Scientist: An exposed phenylalanine sits amid the site this minibinder faces on HypA, a hydrogenase maturation factor from Halobacteria.

The target sequence is: MHEISIANGILSRAVDAANEHGADRIDALTIEIGRATHVNPEQVVFCLEAITDSTPAAEATIRTETIQPRAECDCGWEGTPESLDLPGGFAPNIRCPDCGQRADLVRGRECRLASIEVPDASPEDKPPARRADDVRGSPS

The starting binder, 64 residues long, is: SDHMELMEKMRKYLLRKYPGKKPAERVNALWAELEENGEKNPELYFDRFGELFKELKAEAEAAQ

This is the structural model for those sequences.
């Protein structure tokens, strides 16, 4: 089941990122889930809530962002493929509406940690946190 | 085996999050079915725990 592997990978990344910034607790984590994965974001959140209990992320707010699929064709077409939502044997066999060739899915397969939020940390005992593109301190 | 570990964590999480008698009966009833059949149909029971979670969450929010 992909949701287990996704959730475990996200938690591992979140804990590693918190450790890199000297934080003992995670206040929030944001995940990006592509629709082409056919992964239900609520199921990933449920997995995360179940496995984060007794970790630094136990009280974290879990936010999800759904990434809409996008395909590109060598002919220059770009668009949202219409058949990605078919259940069962759906494969990303995307046909370009302009030329009929196979198009490539360029977005919509994401399953990743986008960012974490950690509390303000004391800088005296740990390396100073850098301005982080992927880690945010809690405001206040 | 990884599936069973996750389902055990899901069970424990739901019992802690929704501690009332009726939620516990529903969670434990689903767990009993899983213990009997879950290794044959792990995706089914993963989906069923997910549905139970949504139901318990909605019921808890409505009661507040």
């Amino acid at each position: 089941m992909h949701e287990i592997s996704i959730a475990n990978g996200i938690l591992s990344r979140a804990v590693d990122a918190a450790n890199e910034h000297g934080a003992d607790r995670i206040d929030a984590l944001t995940i990006e889930i592509g629709r082409a994965t056919h992964v239900n974001p609520e199921q990933v959140v449920f997995c995360l809530e179940a496995i984060t209990d007794s970790t630094p992320a136990a009280e974290a707010t879990i936010r999800t962002e759904t990434i809409q699929p996008r395909a590109e064709c060598d002919c220059g077409w770009e668009g949202t493929p219409e058949s990605l939502d078919l259940p069962g044997g759906f494969a990303p066999n995307i046909r370009c509406p302009d030329c009929g060739q196979r198009a490539d899915l360029v977005r919509g397969r994401e399953c990743r940690l986008a960012s974490i939020e950690v509390p303000d940390a004391s800088p005296e005992d740990k390396p100073p946190a850098r301005r982080a593109d992927d880690v945010r301190g809690s405001p206040s | 085996s990884d599936h069973m570990e996750l389902m055990e964590k899901m069970r424990k999480y739901l019992l802690r999050k929704y501690p009332g008698k009726k939620p516990a009966e529903r969670v434990n009833a689903l767990w009993a079915e899983l213990e009997e059949n879950g290794e044959k149909n792990p995706e089914l029971y993963f989906d069923r725990f997910g549905e139970l979670f949504k139901e318990l969450k909605a019921e808890a929010e409505a009661a507040q």

How do they meet?

Colleague: All structures and binding changes here are computed predictions, not observations. Binder Met10, Tyr13 and Leu14 from helix 1 join Phe49 and Phe53 from helix 3 around that residue, target Phe46. The binder has its own Phe46, on helix 3, near target Met1. Each step is compared with the reference, the best design so far.

Scientist: I claim Lys54His makes a better binder. Agree or disagree?

Colleague: Disagree; it's predicted to be about equal, so the reference stays. On helix 3, histidine rests against target Glu42, which lysine only grazes. Binder Asp47 gains a hydrogen bond to target Gln43, but binder Tyr13 loses its packing on target Phe46, perhaps offsetting that.

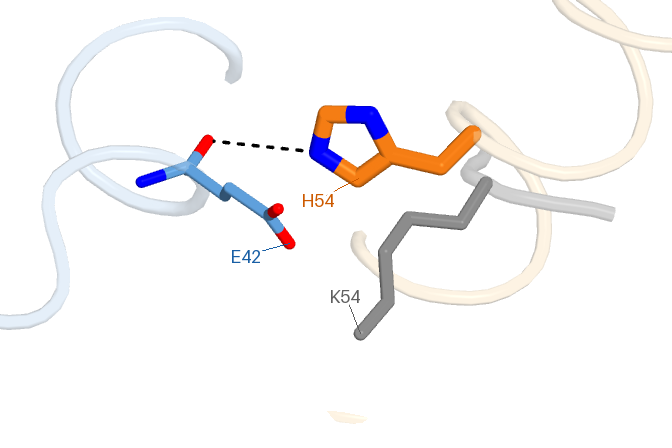
Lys54His beside target Glu42, with the old side chain gray, the new one orange and target residues blue. The close-ups each come from a single predicted structure, whose polar contacts are dashed; a bond that most other predictions lack is treated as absent in the text.

Scientist: Does Pro42Val with Phe46Ile gain affinity?

Colleague: No, predicted affinity falls, and the variant has no reliable pose. In the reference's helix 3, Pro42 brushes target Met1, while Phe46 lies against target Met1, Glu3, Gln43 and Cys47. Losing that broad ring may be the cost, but the substitutions aren't separated here.

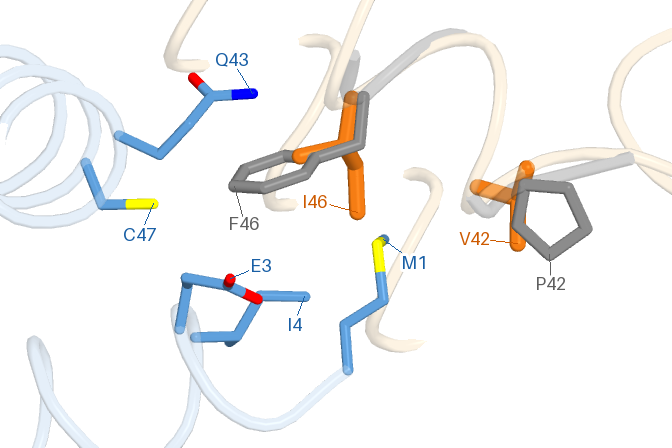
Pro42Val and Phe46Ile, overlaid on the earlier pose, near target Met1, Glu3, Gln43 and Cys47.

Scientist: Would Lys54Met be a step backward?

Colleague: No, a predicted step forward, and it becomes the reference. Methionine packs against target Glu42 and Gln43, and the backbone of binder Gly50 gains a hydrogen bond to that glutamine, although binder His3, Lys9 and Phe46 shed some packing. A flexible, nonpolar chain probably suits the carbon stems of those target residues better than lysine or histidine does.

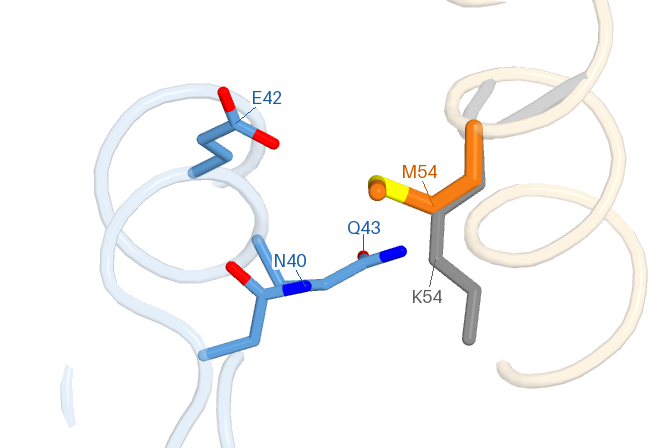
Lys54Met near target Asn40, Glu42 and Gln43, with the old binder overlaid on the new pose.

Scientist: Before I order Phe49Ala with Lys57Tyr, does the pair hurt binding?

Colleague: Yes, modelled binding suffers badly, with no dependable pose. Both sit on helix 3. Alanine removes a ring lightly touching target Phe46, and tyrosine cannot keep lysine's salt bridge to target Glu42. Either loss could matter.

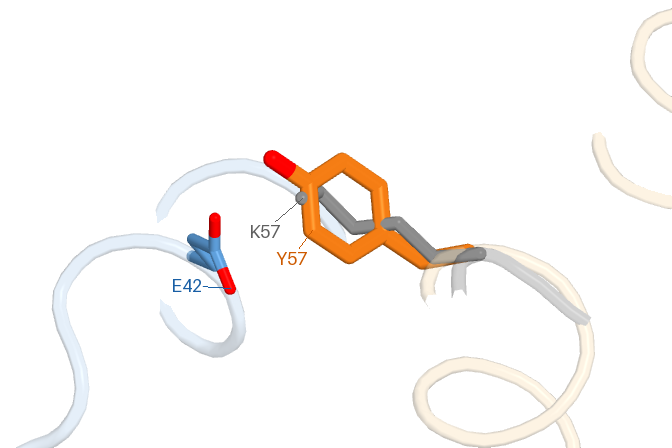
Lys57Tyr, overlaid on the earlier pose, beside target Glu42.

Scientist: Suppose I say Met10Gln with Phe49Leu beats the reference.

Colleague: I disagree; it's predicted to bind far worse, and its placement is uncertain. Binder Met10 presses on target Phe46, which binder Phe49 skims. A polar amide and a smaller side chain may together spoil that ring's greasy surroundings.

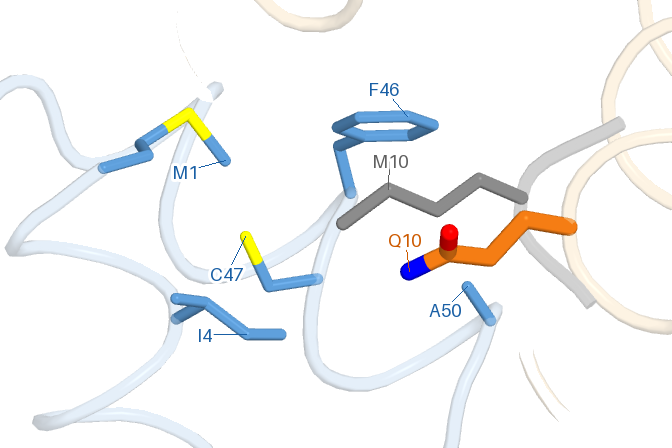
Met10Gln, overlaid on the earlier pose, near target Ile4, Phe46, Cys47 and Ala50.

Scientist: Is Lys9His a gain-of-affinity substitution?

Colleague: No, computed affinity drops sharply, and no clear pose emerges. This helix 1 lysine only grazes target Ala50 and Ile51 in the reference, so its contacts don't explain so large a loss.

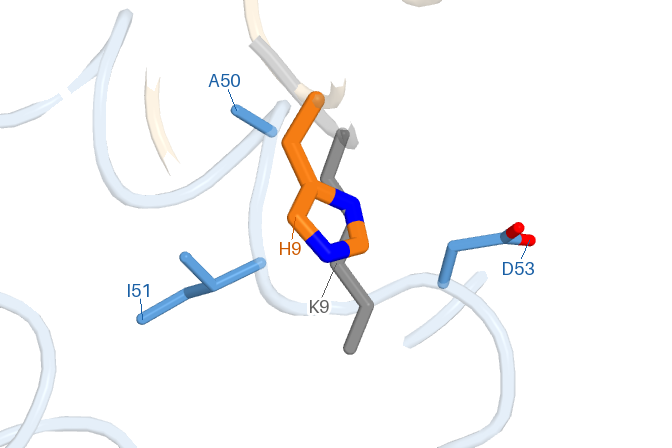
Lys9His near target Ala50, Ile51 and Asp53.

Scientist: Would Phe53Ile set the binder back?

Colleague: Yes, predicted binding worsens greatly, leaving no trustworthy pose. Binder Phe53 lies against target Glu42 and Phe46. Isoleucine is also hydrophobic, so the ring's reach and flat shape seem to matter.

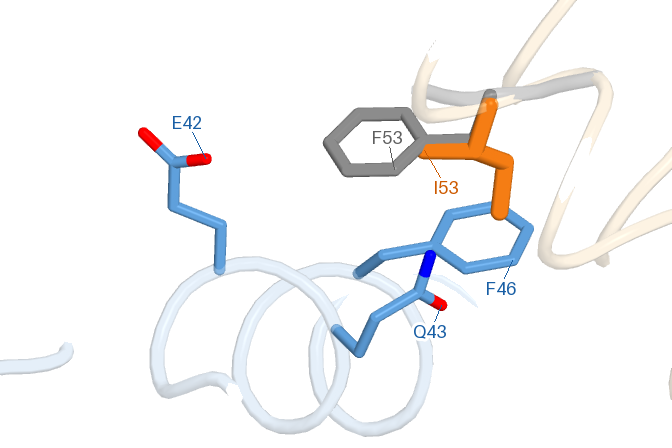
Phe53Ile, overlaid on the earlier pose, near target Glu42, Gln43 and Phe46.

Scientist: Before Gly50Val goes on the order sheet, does it hurt?

Colleague: Yes, binding is expected to suffer. Valine adds packing from helix 3 onto target Gln43 and Phe46, but glycine's backbone hydrogen bond to that glutamine disappears, as does binder Glu43's bond to the backbone of target Met1. Extra bulk may prevent the helix's close approach.

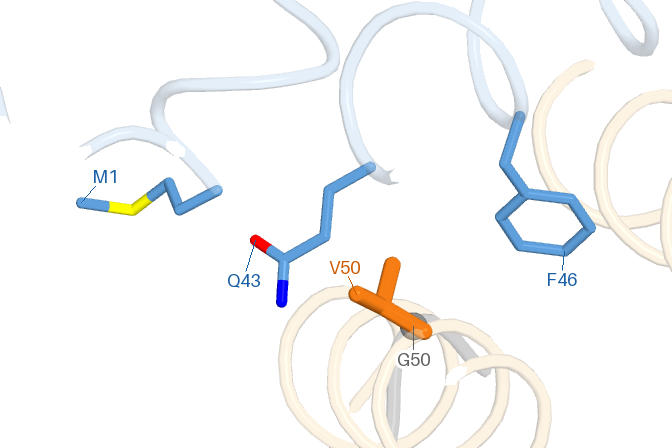
Gly50Val near target Met1, Gln43 and Phe46.

Scientist: My claim is that Leu6Ser with Lys9Glu binds better. Agree?

Colleague: No, it's predicted to be far worse, without a settled pose. On helix 1, serine shortens a side chain resting on target Ile4, and glutamate reverses the charge near target Ala50 and Ile51. Repulsion from nearby target Asp53 is possible, though neither substitution is isolated.

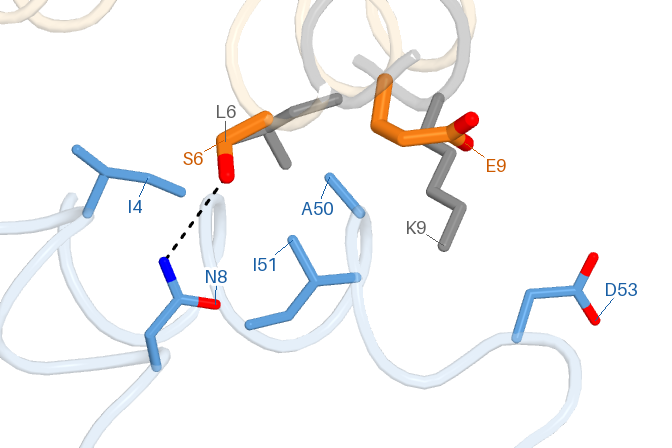
Leu6Ser and Lys9Glu near target Ile4, Asn8, Ala50, Ile51 and Asp53.

Scientist: Does Phe53Gly with Lys57Tyr raise affinity?

Colleague: No, modelled affinity falls steeply, and the pose is unresolved. The binder gives up both a ring against target Phe46 and the charge paired with target Glu42. Glycine may also loosen helix 3.

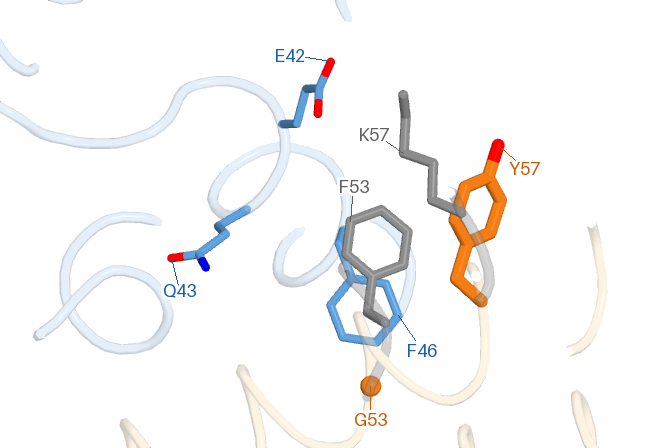
Phe53Gly and Lys57Tyr near target Glu42, Gln43 and Phe46.

Scientist: Would Asp47Leu with Phe53Leu be a move backward?

Colleague: Yes, a large one in the prediction, with no convincing pose. Binder Asp47, on helix 3, only brushes target Met1. Leucine may be a poor stand-in for the ring at binder position 53, as isoleucine is, but losing the aspartate could contribute.

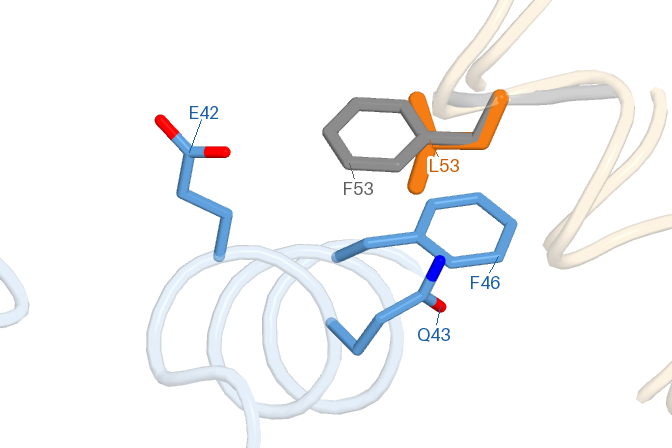
Phe53Leu, overlaid on the earlier pose, near target Glu42, Gln43 and Phe46.

Scientist: If I order Leu14Gln with Phe53Asp, does binding suffer?

Colleague: Yes, the predicted loss is severe, and the binder can't be placed reliably. Both original side chains touch target Phe46. Polar replacements probably cover it poorly, and aspartate may repel target Glu42.

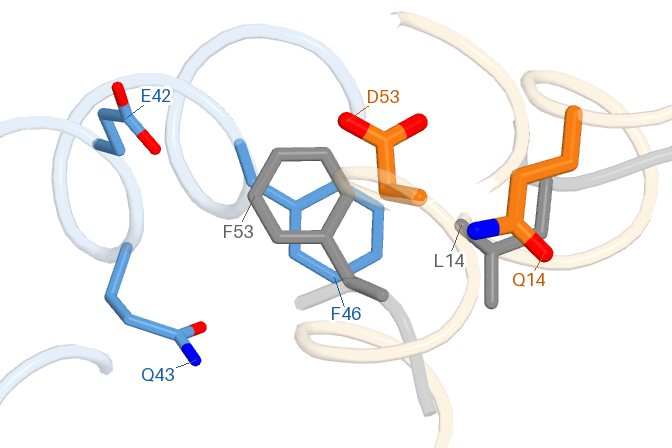
Leu14Gln and Phe53Asp near target Glu42, Gln43 and Phe46.

Scientist: I say Asp2Tyr with Glu51Asn outdoes the reference. Agree or disagree?

Colleague: Agree, it's predicted to bind better, and both carry forward. On helix 1, Asp2 has no steady target contact, whereas tyrosine reaches out to hydrogen-bond with target Asn8. Binder Phe46 also gains packing on target Ile4. Position 51 on helix 3 just skims target Gln43 either way, so tyrosine looks the likelier contributor, though that remains unproven.

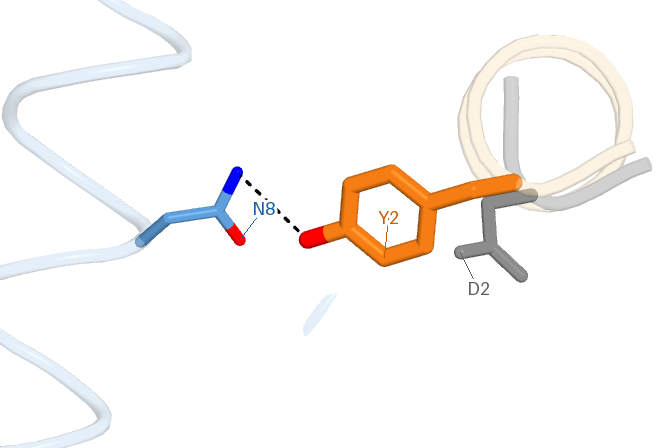
Asp2Tyr beside target Asn8.

Scientist: Is Phe46Ile alone a gain in affinity?

Colleague: No, it reduces predicted affinity. Isoleucine keeps contact with target Met1 but misses target Ile4, suggesting too little reach. Binder Met10 also loses that isoleucine, and binder Tyr13 loses its hydrogen bond to target Glu49.

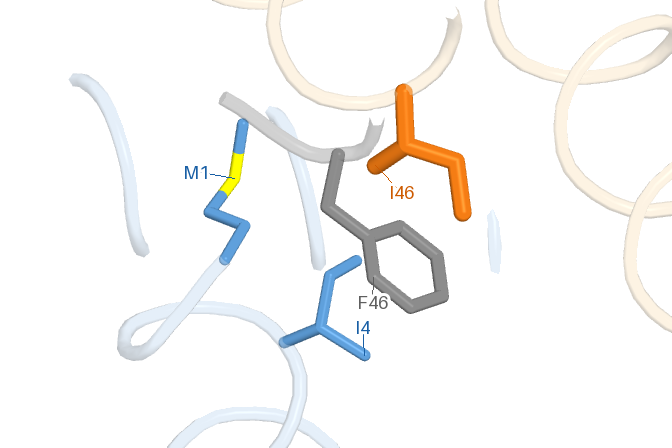
Binder Phe46Ile near target Met1 and Ile4.

Scientist: Would Tyr2Trp be a step backward?

Colleague: Yes, computed binding worsens greatly. Tryptophan loses the hydrogen bond to target Asn8 and merely grazes target Ile4. Binder Tyr13's bond to target Glu49 and binder Lys57's salt bridge go too. Tyrosine's hydroxyl and fit apparently matter more than ring size.

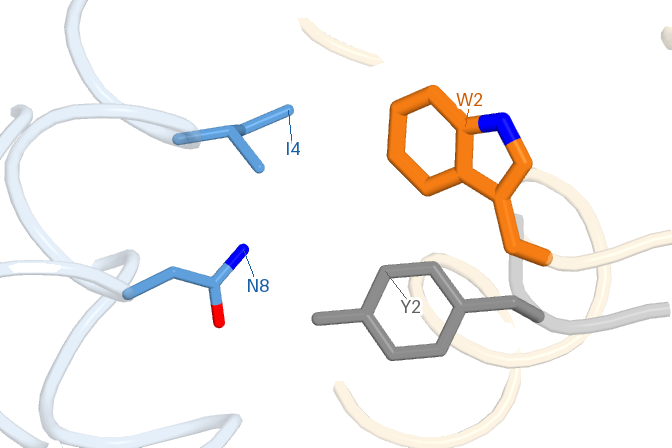
Tyr2Trp near target Ile4 and Asn8.

Scientist: Before I order Leu6Gln, does it hurt binding?

Colleague: No, it's predicted to help, and it joins the reference. Leucine's contact with target Ile4 gives way to a hydrogen bond with target Asn8 and packing on target Ile51. Binder Lys9 now packs there too, and hydrogen-bonds to the backbone of target Ile51 and Asp53. A long side chain ending in an amide seems to suit this partly polar edge.

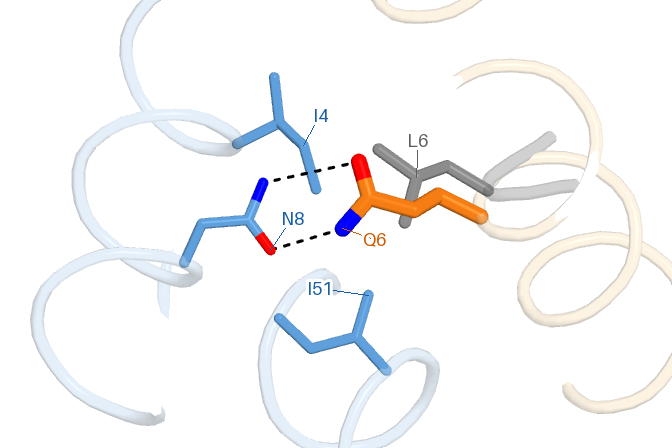
Leu6Gln near target Ile4, Asn8 and Ile51.

Scientist: I claim Tyr13His is better than that reference. Agree?

Colleague: Disagree; it's predicted to bind worse. Histidine keeps tyrosine's contacts with target Phe46, Glu49 and Ala50, hydrogen bond included, and binder Lys17 gains a salt bridge to that glutamate. The cost may lie elsewhere: binder Lys9 loses its bond to target Ile51, and binder Phe49 its packing on target Phe46.

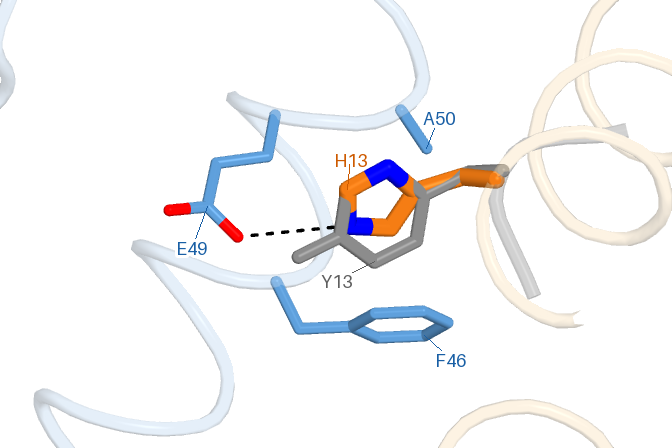
Tyr13His near target Phe46, Glu49 and Ala50.

Scientist: Does Leu14Asn increase affinity?

Colleague: No, predicted affinity falls a long way, with no credible pose. Binder Leu14 rests on target Phe46, and a polar amide is probably a poor partner for that ring.

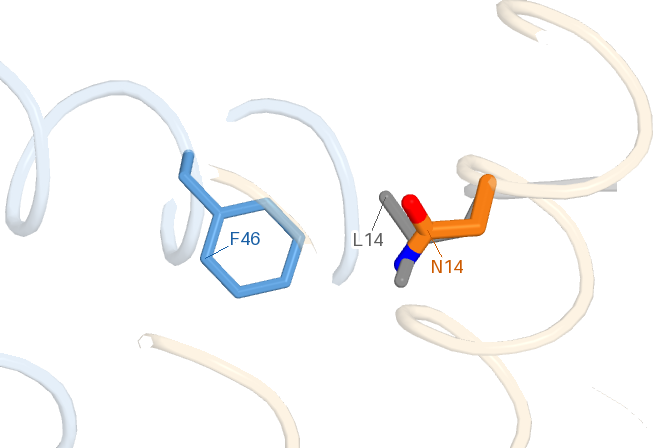
Leu14Asn, overlaid on the earlier pose, beside target Phe46.

Scientist: Which design ranks highest overall?

Colleague: The one carrying Asp2Tyr, Leu6Gln, Glu51Asn and Lys54Met, which is predicted to bind far better than the start.

Its sequence is: SYHMEQMEKMRKYLLRKYPGKKPAERVNALWAELEENGEKNPELYFDRFGNLFMELKAEAEAAQ

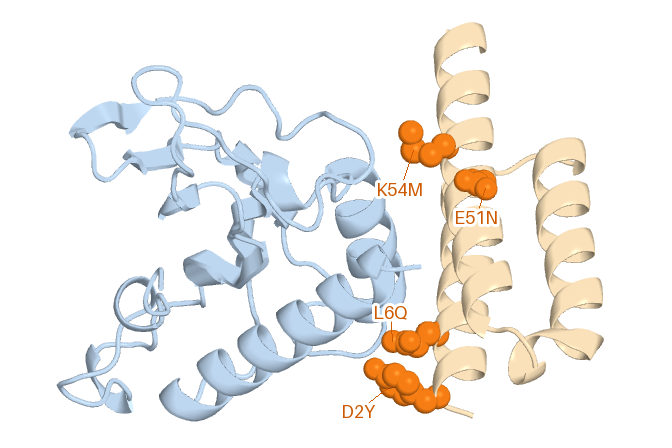
The whole final complex, with the target pale blue, the binder pale orange and side chains that differ from the start as orange spheres.

Scientist: So what does this target want from a binder?

Colleague: The predictions favor hydrophobic cover for target Phe46 from binder Met10, Tyr13, Leu14, Phe49 and Phe53, though positions 10 and 49 change only in paired substitutions. Along helix 3, they favor phenylalanine at 46 against target Met1 and Ile4, glycine at 50 beside target Gln43, and methionine at 54 against target Glu42. On helix 1, they favor long hydrogen-bonding side chains: Tyr2 and Gln6 for target Asn8, and Lys9 for the target backbone at Ile51 and Asp53.

In the binder, they argue against isoleucine replacing the rings at 46 or 53, polar residues at 14, valine's bulk at 50, histidine at 9 or 13, and tryptophan at 2.